Fitting a nanobody to the helices of a DUF4325 protein

A tyrosine stands on a helix of the DUF4325 domain-containing protein from Capnocytophaga, with a second tyrosine and a pair of phenylalanines for neighbours. This aromatic cluster is the centre of our target site, and the binder is a nanobody, a single antibody domain with three binding loops, CDR1 to CDR3. Every structure and effect described here comes from a computer prediction rather than a measurement.

The target sequence: METKKQHLIVKNIIDSDLAVSSDDGKKVYQAIVEALRRENIVELDFQGITIVITAFLNMAIGKLYQDFKGDFLNLHLKLVNVDDKDKALFKMVATYAKEYFANQEAFEQAVEEIL

The starting nanobody: EVQLVESGGGLVQPGGSLRLSCAASGRTFSIFAMAWFRQAPGQEREFVAGIYPFSGRTLYADSVRGRFTNSRDNSKNTLYLQMNSLRAEDTAVYYCAAVVPSDPDDFNPSNLKAYWGQGTLVTVSS

In silico complex, binder last:
């Protein structure tokens, strides 16, 4: 099966330079999933994005860990043109999502016990 | 530290609708989960609806399923509860809760902390 490289530009997908909403995050998530299901390598390009917050990243990136293993994402999803000021936020979102989906029942049980 | 403020409560007729809001402030970037609870006089606090931000997975108590819709607008750090087809039994103080890791660098099930709002009163009465 031939692996193809697909370049996705976030600004074009969300028609905005502000990556700040869960709804726009879902649009990016859906584009990534479509490409990854075809086993393409995805280059997700943040060029032109001026603001990124967790609301967007949880849905665009974090949600991917529900559908794909971290090793698979490491090989098939590359983030490019991420502003240095946002790199820590991207890492935190990916780390939290990976831990949550690896231990989902335990996290949900813990939430029920403290609430 | 996370602070939560509920709003939107009030008096409504049976069959009516209300929309509750929960505005979150402080260290909101690490909020892992948010939920609505309610407490009627003389009753224990009960779960109403919850949401996990990564998946957008929404959970509902059986008593409200199909009538209440939970949603989150993370751009405003706000959790909403749309309540339709209200009944007298829905009368309660509604509380918003948020769950975060106690240490943002140590995310695991044993290291979660809850923050609560002060509540907003919903009265369903003829």
């Amino acid at each position: 099966m031939e692996t193809k490289k697909q370049h996705l530009i976030v600004k074009n997908i969300i028609d905005s330079d502000l990556a700040v909403s869960s709804d726009d995050g879902k649009k990016v998530y859906q584009a990534i999933v479509e490409a990854l299901r075809r086993e393409n390598i995805v280059e997700l390009d943040f060029q032109g994005i001026t603001i990124v917050i967790t609301a967007f990243l949880n849905m665009a990136i974090g949600k991917l860990y529900q559908d794909f293993k971290g090793d698979f994402l490491n090989l098939h999803l590359k983030l490019v043109n991420v502003d240095d000021k946002d790199k820590a936020l991207f890492k935190m979102v990916a780390t939290y999502a990976k831990e949550y989906f690896a231990n989902q029942e335990a996290f949900e049980q813990a939430v029920e016990e403290i609430l | 530290e996370v602070q939560l403020v509920e709003s939107g409560g009030g008096l409504v007729q049976p069959g009516g609708s209300l929309r509750l809001s929960c505005a979150a402030s402080g260290r909101t970037f690490s909020i892992f989960a948010m939920a609505w609870f309610r407490q009627a006089p003389g009753q224990e606090r009960e779960f109403v609806a919850g949401i996990y931000p990564f998946s957008g997975r929404t959970l509902y108590a059986d008593s409200v399923r199909g009538r209440f819709t939970n949603s989150r607008d993370n751009s405003k750090n706000t959790l909403y509860l749309q309540m339709n087809s209200l009944r007298a039994e829905d009368t309660a103080v509604y509380y918003c809760a948020a769950v975060v890791p106690s240490d943002p660098d140590d995310f695991n099930p044993s290291n979660l902390k809850a923050y609560w709002g002060q509540g907003t009163l919903v009265t369903v009465s003829s």

Residues are numbered sequentially along each chain, without an antibody scheme, which makes that central tyrosine the target's Tyr100. In the starting model, the binder's Phe32, Tyr52, Phe54 and Phe107 gather around it. Farther along, the target offers a hydrophobic strip of Val111, Ile114 and Leu115, and its Glu108 forms a salt bridge with binder Arg57. Both chains have a Phe107, so I will always say whose is meant. Each variant is built on the running best, which at first is the starting design.

Does the variant with isoleucine in place of Val99 and tyrosine in place of the binder's Phe107 bind less well than the running best? Yes, it is predicted to bind far less well. Both positions are in CDR3. The valine lay along the target's hydrophobic strip, and the phenylalanine sat against target Tyr96, Glu99, Tyr100 and Phe107. Each replacement adds only a little bulk, yet the variant cannot be placed reliably on the target. With both made together, neither can be singled out, and neither is kept.

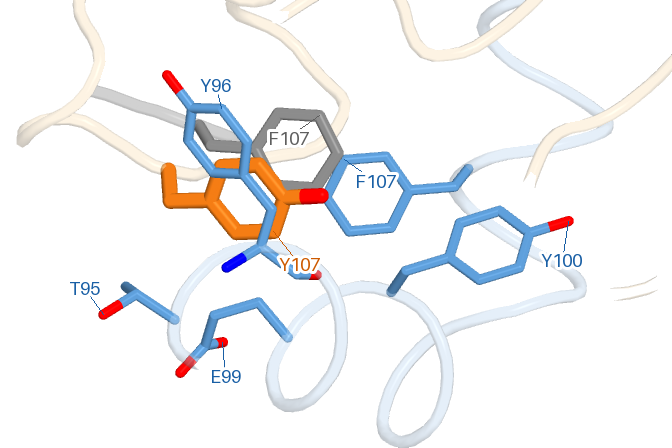
Tyrosine (orange) in place of binder Phe107 (gray), with target residues including Tyr96, Glu99, Tyr100 and Phe107 in blue. These views use one predicted model apiece and draw its polar contacts as dashes; some don't hold up in repeat predictions, and the text doesn't count them.

In what direction, if any, would phenylalanine in place of the binder's Tyr52 move binding? Steeply downward, the prediction says. This CDR2 tyrosine rested on target Tyr100, Glu108 and Val111, and the replacement removes only its hydroxyl. That polar tip may suit the neighbourhood of a glutamate, but the variant yields no trustworthy complex in which to check the idea. The tyrosine stays.

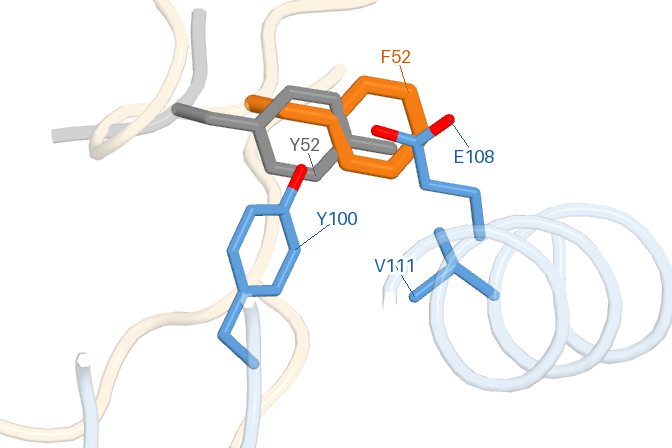
Phenylalanine in place of binder Tyr52, beside target Tyr100, Glu108 and Val111.

Briefly, what does glycine in place of the binder's Asn108 do to binding? It severely impairs predicted binding. The asparagine, in CDR3, only grazed target Phe107, and the glycine variant has no dependable binding arrangement, so contacts explain little. Glycine gives a backbone extra freedom, and it may loosen the loop that presents the binder's own Phe107 next door. The starting design remains the running best.

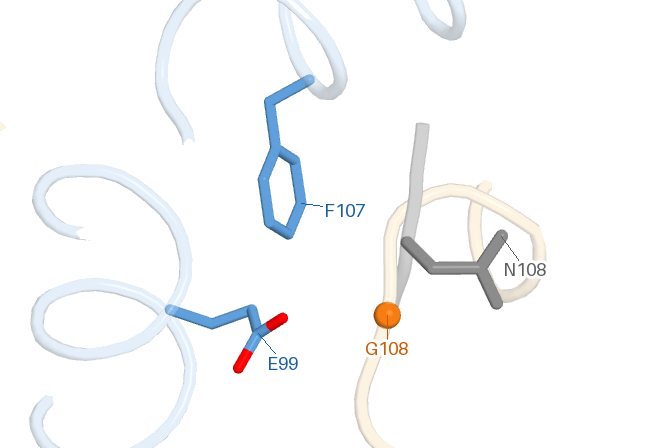
Glycine in place of binder Asn108, with target Glu99 and Phe107.

So if I introduce valine in place of the binder's Phe32, does binding go down? No, predicted binding goes up. The CDR1 phenylalanine touched target Tyr100, Phe107 and Val111, while valine keeps the aromatic partners and lets go of Val111. Elsewhere, binder Leu112 takes over from Val99 and Ala114 against target Ile114, and binder Pro101 leaves target Tyr96. Perhaps the smaller side chain lets the surfaces settle together more comfortably. Val32 is carried forward.

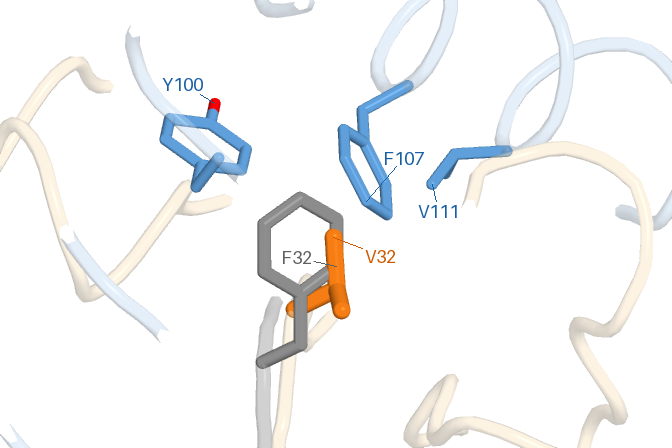
Valine in place of binder Phe32, facing target Tyr100, Phe107 and Val111.

Does the variant with isoleucine in place of the binder's Leu112 bind less well than the running best? No, it is expected to bind about as well. The CDR3 leucine leaned on target Phe107 and Ile114, and isoleucine extends that to Ala110 and Val111. Binder Val99 and Ala114 also return to target Ile114, and binder Asn74 gains a hydrogen bond to target Ser22. The added contacts bring no clear benefit, which suggests either hydrophobic shape will serve. Leucine is retained.

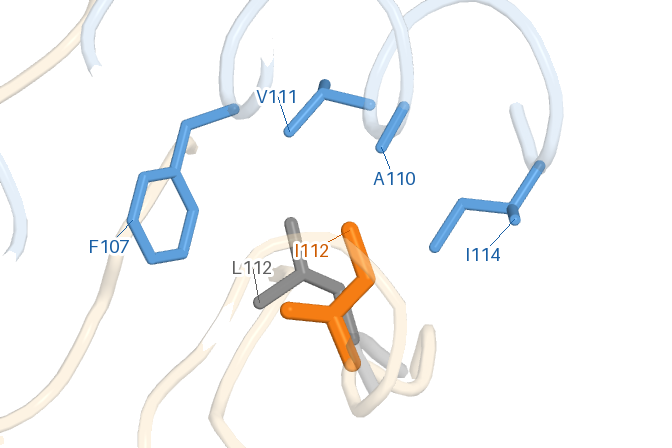
Isoleucine in place of binder Leu112, alongside target Phe107, Ala110, Val111 and Ile114.

Which way, if at all, would binding move with leucine in place of Val32 and threonine in place of Ser55 on the binder? Downward, in the model. Leucine keeps valine's partners and reaches target Val111 again, as the original phenylalanine did. Threonine, in CDR2, sits against target Phe101 just as serine did. The result fits a preference for a compact residue at binder position 32, but threonine's extra methyl group could also be responsible. Both replacements are dropped.

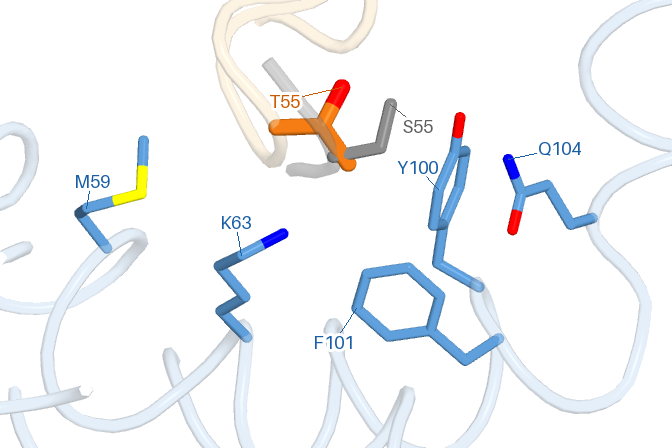
Threonine in place of binder Ser55, near target Met59, Lys63, Tyr100, Phe101 and Gln104.

In short, what do tryptophan in place of Phe29 and threonine in place of Pro101 do for the binder? They improve its computed binding. In CDR1, the phenylalanine met target Thr54, Met92 and Tyr96, and the broader tryptophan trades Thr54 for the more hydrophobic Leu89. In CDR3, the proline had no lasting contact, whereas threonine reaches target Tyr96. Better coverage of a greasy patch and a less constrained loop are both plausible reasons, and this variant cannot separate them. Both replacements join the running best.

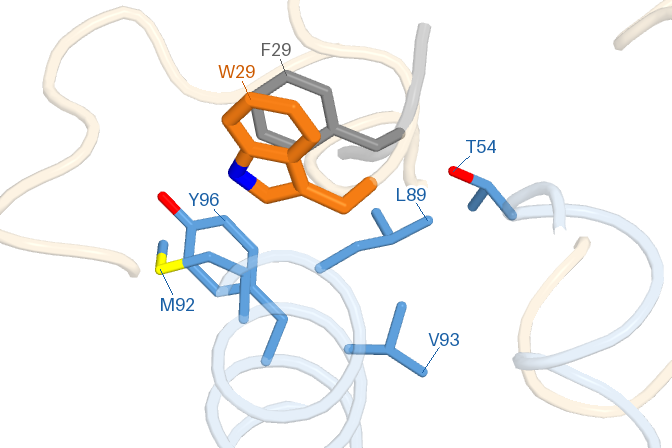
Tryptophan in place of binder Phe29, with target Thr54, Leu89, Met92, Val93 and Tyr96.

So if I put glycine in place of Asn108 in this updated binder, does binding go down? Yes, it is predicted to drop. The asparagine's faint touch on target Phe107 disappears, and binder Trp29, Ser30 and Thr101 all lose contact with target Tyr96. Losses spread across CDR1 and CDR3 suggest that the asparagine helps hold the binding surface in shape, so a residue may matter even when it hardly meets the target. Asn108 stays.

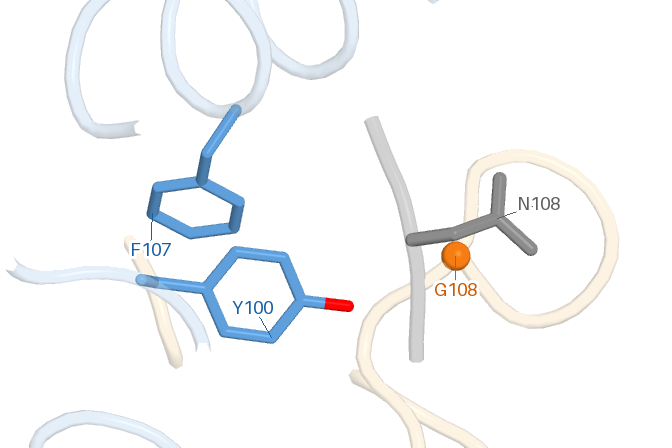
Glycine in place of binder Asn108, near target Tyr100 and Phe107.

Does a variant with only tyrosine in place of the binder's Phe107 bind less well than the running best? Yes, far less well by prediction. The phenylalanine nestled among target Tyr96, Glu99, Tyr100 and Phe107, but with tyrosine no convincing complex emerges. The added hydroxyl may lack room, or may have to shed water without finding a partner. This replacement is damaging without any change at binder Val99, whose own tolerance for isoleucine remains unknown. The phenylalanine is kept.

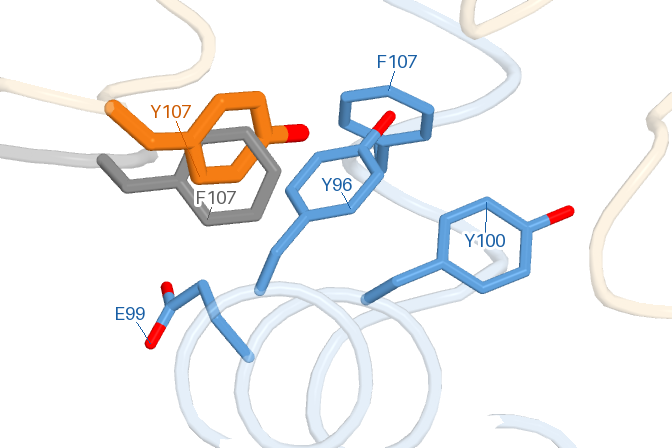
Tyrosine in place of binder Phe107, among target Tyr96, Glu99, Tyr100 and Phe107.

In what direction, if any, would leucine in place of the binder's Ala35 shift binding? Upward, as modelled. The alanine, at the end of CDR1, scarcely reached target Leu115, while leucine lies against it, joined by Phe47 from the binder's framework. Binder Val99 moves from target Leu115 to Ile114, which binder Leu112 releases. Binder Thr28 also meets target Thr54, and binder Thr101 leaves target Tyr96. The longer side chain probably fills a hydrophobic gap around the target's terminal leucine. Leu35 is carried forward.

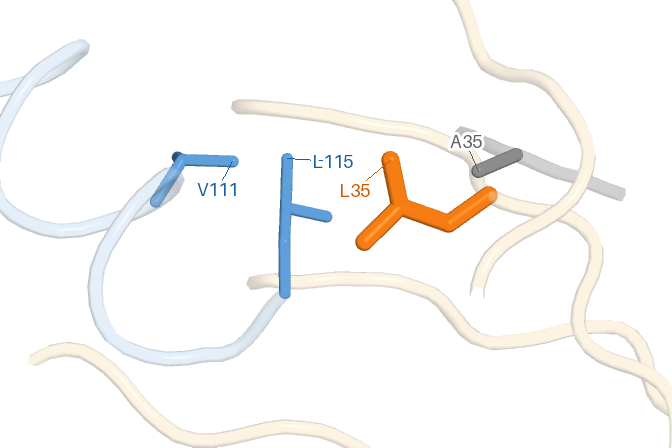
Leucine in place of binder Ala35, next to target Val111 and Leu115.

Briefly, how do phenylalanine in place of Tyr52 and glutamate in place of Gly56, both in CDR2, affect binding? They are predicted to impair it greatly. Phenylalanine keeps the tyrosine's contacts with target Glu108 and Val111. Where glycine just brushed target Met59, glutamate rests on it and forms a salt bridge with target Lys26. Other contacts appear too, but binder Val32 parts from target Phe107, binder Ser55 from target Phe101, and the backbone of binder Pro104 loses its hydrogen bond to target Tyr96. A new charge pair is no guarantee of a gain, and the variant is set aside.

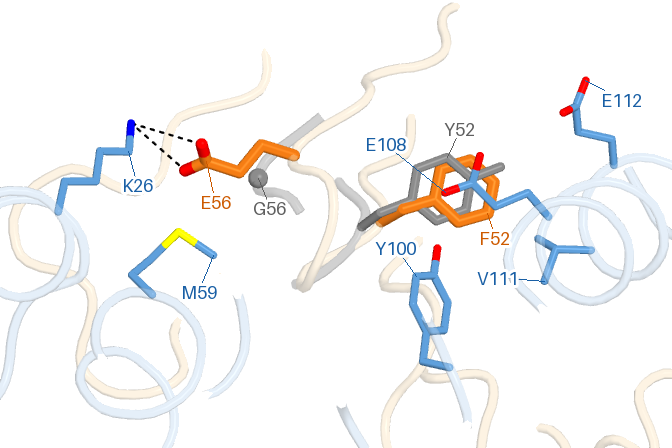
Phenylalanine in place of binder Tyr52 and glutamate in place of binder Gly56, with target residues including Lys26, Met59, Glu108 and Val111.

So if I introduce just phenylalanine in place of the binder's Tyr52, does binding go down? Yes, computed binding falls sharply. The ring still meets target Glu108 and Val111, and the binder even gains a hydrogen bond from Ser55 to target Glu108 and a salt bridge from Arg57 to target Glu112. However, binder Val32 loses target Phe107, binder Phe37 loses target Leu115, and the Pro104 backbone bond to the target breaks again. The hydroxyl may help set how the whole nanobody sits, although the local contacts do not show how. Tyr52 remains.

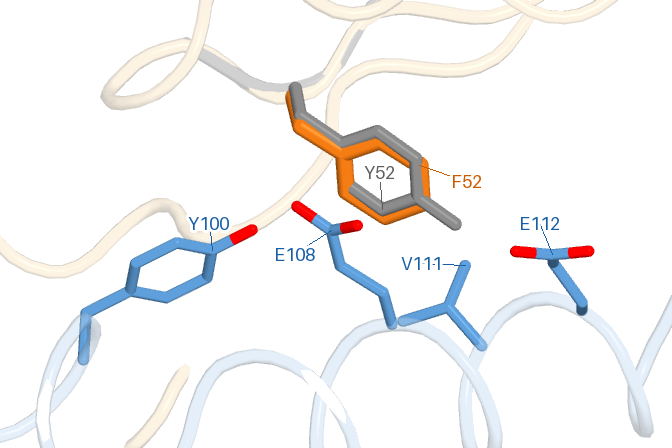
Phenylalanine in place of binder Tyr52, with target Tyr100, Glu108, Val111 and Glu112.

Does the binder with phenylalanine in place of Tyr52 and leucine in place of its Phe107 bind less well than the running best? Yes, it is expected to bind much less well. Position 52 keeps its partners, but leucine reaches only target Tyr96 and Glu99, giving up Tyr100 and Phe107. Once more binder Arg57 pairs with target Glu112, and binder Pro104 loses its bond to target Tyr96. Removing the hydroxyl was already very costly alone, so leucine's share is unclear from this variant. Neither replacement is kept.

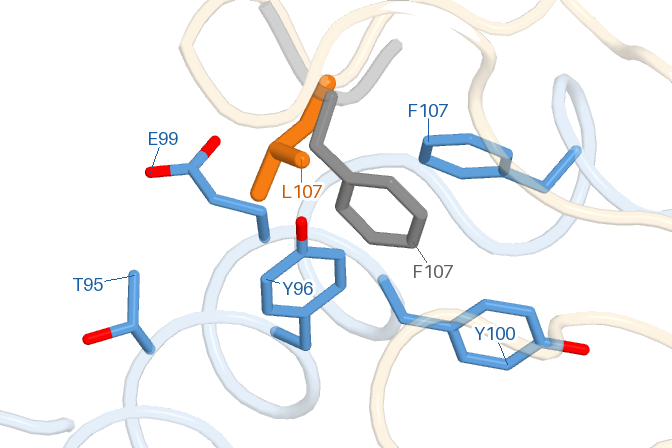
Leucine in place of binder Phe107, beside target Thr95, Tyr96, Glu99, Tyr100 and Phe107.

Where, if anywhere, would leucine in place of the binder's Phe54 take binding? A long way down, according to the prediction. This CDR2 ring fitted among target Tyr96, Ala97, Tyr100 and Phe101. Leucine stays in the pocket but exchanges Tyr96 for the target's polar Asn58. Hydrogen bonds from binder Thr28 to target Thr54 and from binder Asn77 to the backbone of target Ala55 vanish, though binder Asn74 gains one to target Ser22. A pocket lined with aromatic residues seems to need a flat ring, and hydrophobicity alone appears insufficient. Phe54 stays.

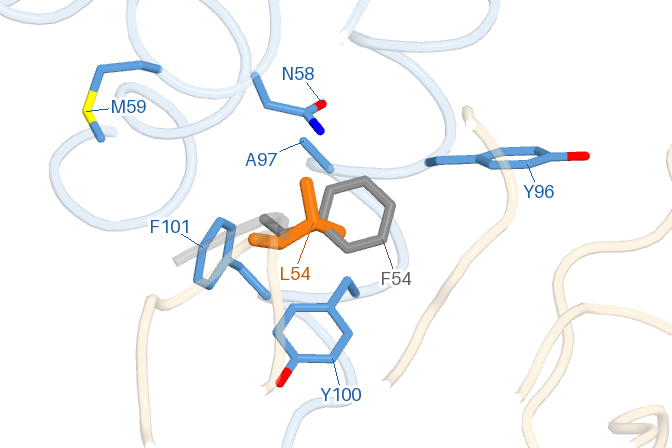
Leucine in place of binder Phe54, among target residues including Asn58, Tyr96, Ala97, Tyr100 and Phe101.

Put simply, what does leucine in place of the binder's Phe107 do on its own? It impairs modelled binding. Leucine holds on to target Tyr96 and Glu99 but misses target Tyr100 and Phe107. Elsewhere, binder Leu112 picks up target Ala110, and binder Asn74 slips off target Ser21. The penalty is milder than the one tyrosine brought earlier, perhaps because an underfilled pocket is easier to tolerate than an unaccommodated hydroxyl. The running best is unchanged.

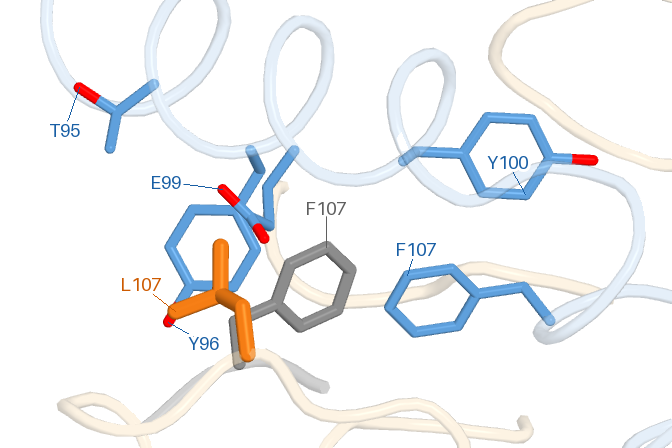
Leucine in place of binder Phe107, with target residues including Tyr96, Glu99, Tyr100 and Phe107.

The best design overall carries tryptophan in place of Phe29, valine in place of Phe32, leucine in place of Ala35 and threonine in place of Pro101. It is predicted to bind far better than the starting nanobody, and its interface is modelled with confidence.

Its sequence: EVQLVESGGGLVQPGGSLRLSCAASGRTWSIVAMLWFRQAPGQEREFVAGIYPFSGRTLYADSVRGRFTNSRDNSKNTLYLQMNSLRAEDTAVYYCAAVVTSDPDDFNPSNLKAYWGQGTLVTVSS

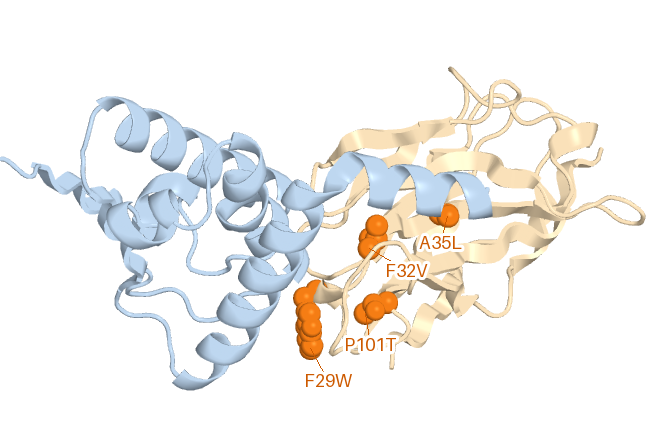
The final complex, with the target in pale blue, the binder in pale orange and the side chains that differ from the start as orange spheres.

The predictions favor a binder that meets the target's aromatic cluster with rings of its own. That means phenylalanine at binder positions 54 and 107, both against target Tyr96 and Tyr100, and tyrosine at binder position 52, beside target Glu108 and Val111. Around these, size seems to matter in both directions: a compact valine suits binder position 32, while a longer leucine at 35 joins framework Phe37 and Phe47 around target Leu115. Binder Trp29 covers the target patch from Leu89 to Tyr96, though its benefit was seen only together with Thr101. Binder position 112 accepts leucine or isoleucine.

On the binder, the predictions argue against removing the hydroxyl at 52, adding one at 107, trading the ring at 54 or 107 for leucine, or putting glycine at 108. They favor preserving the fit of this core, along with the backbone hydrogen bond from binder Pro104 to target Tyr96, over collecting extra salt bridges at its edge.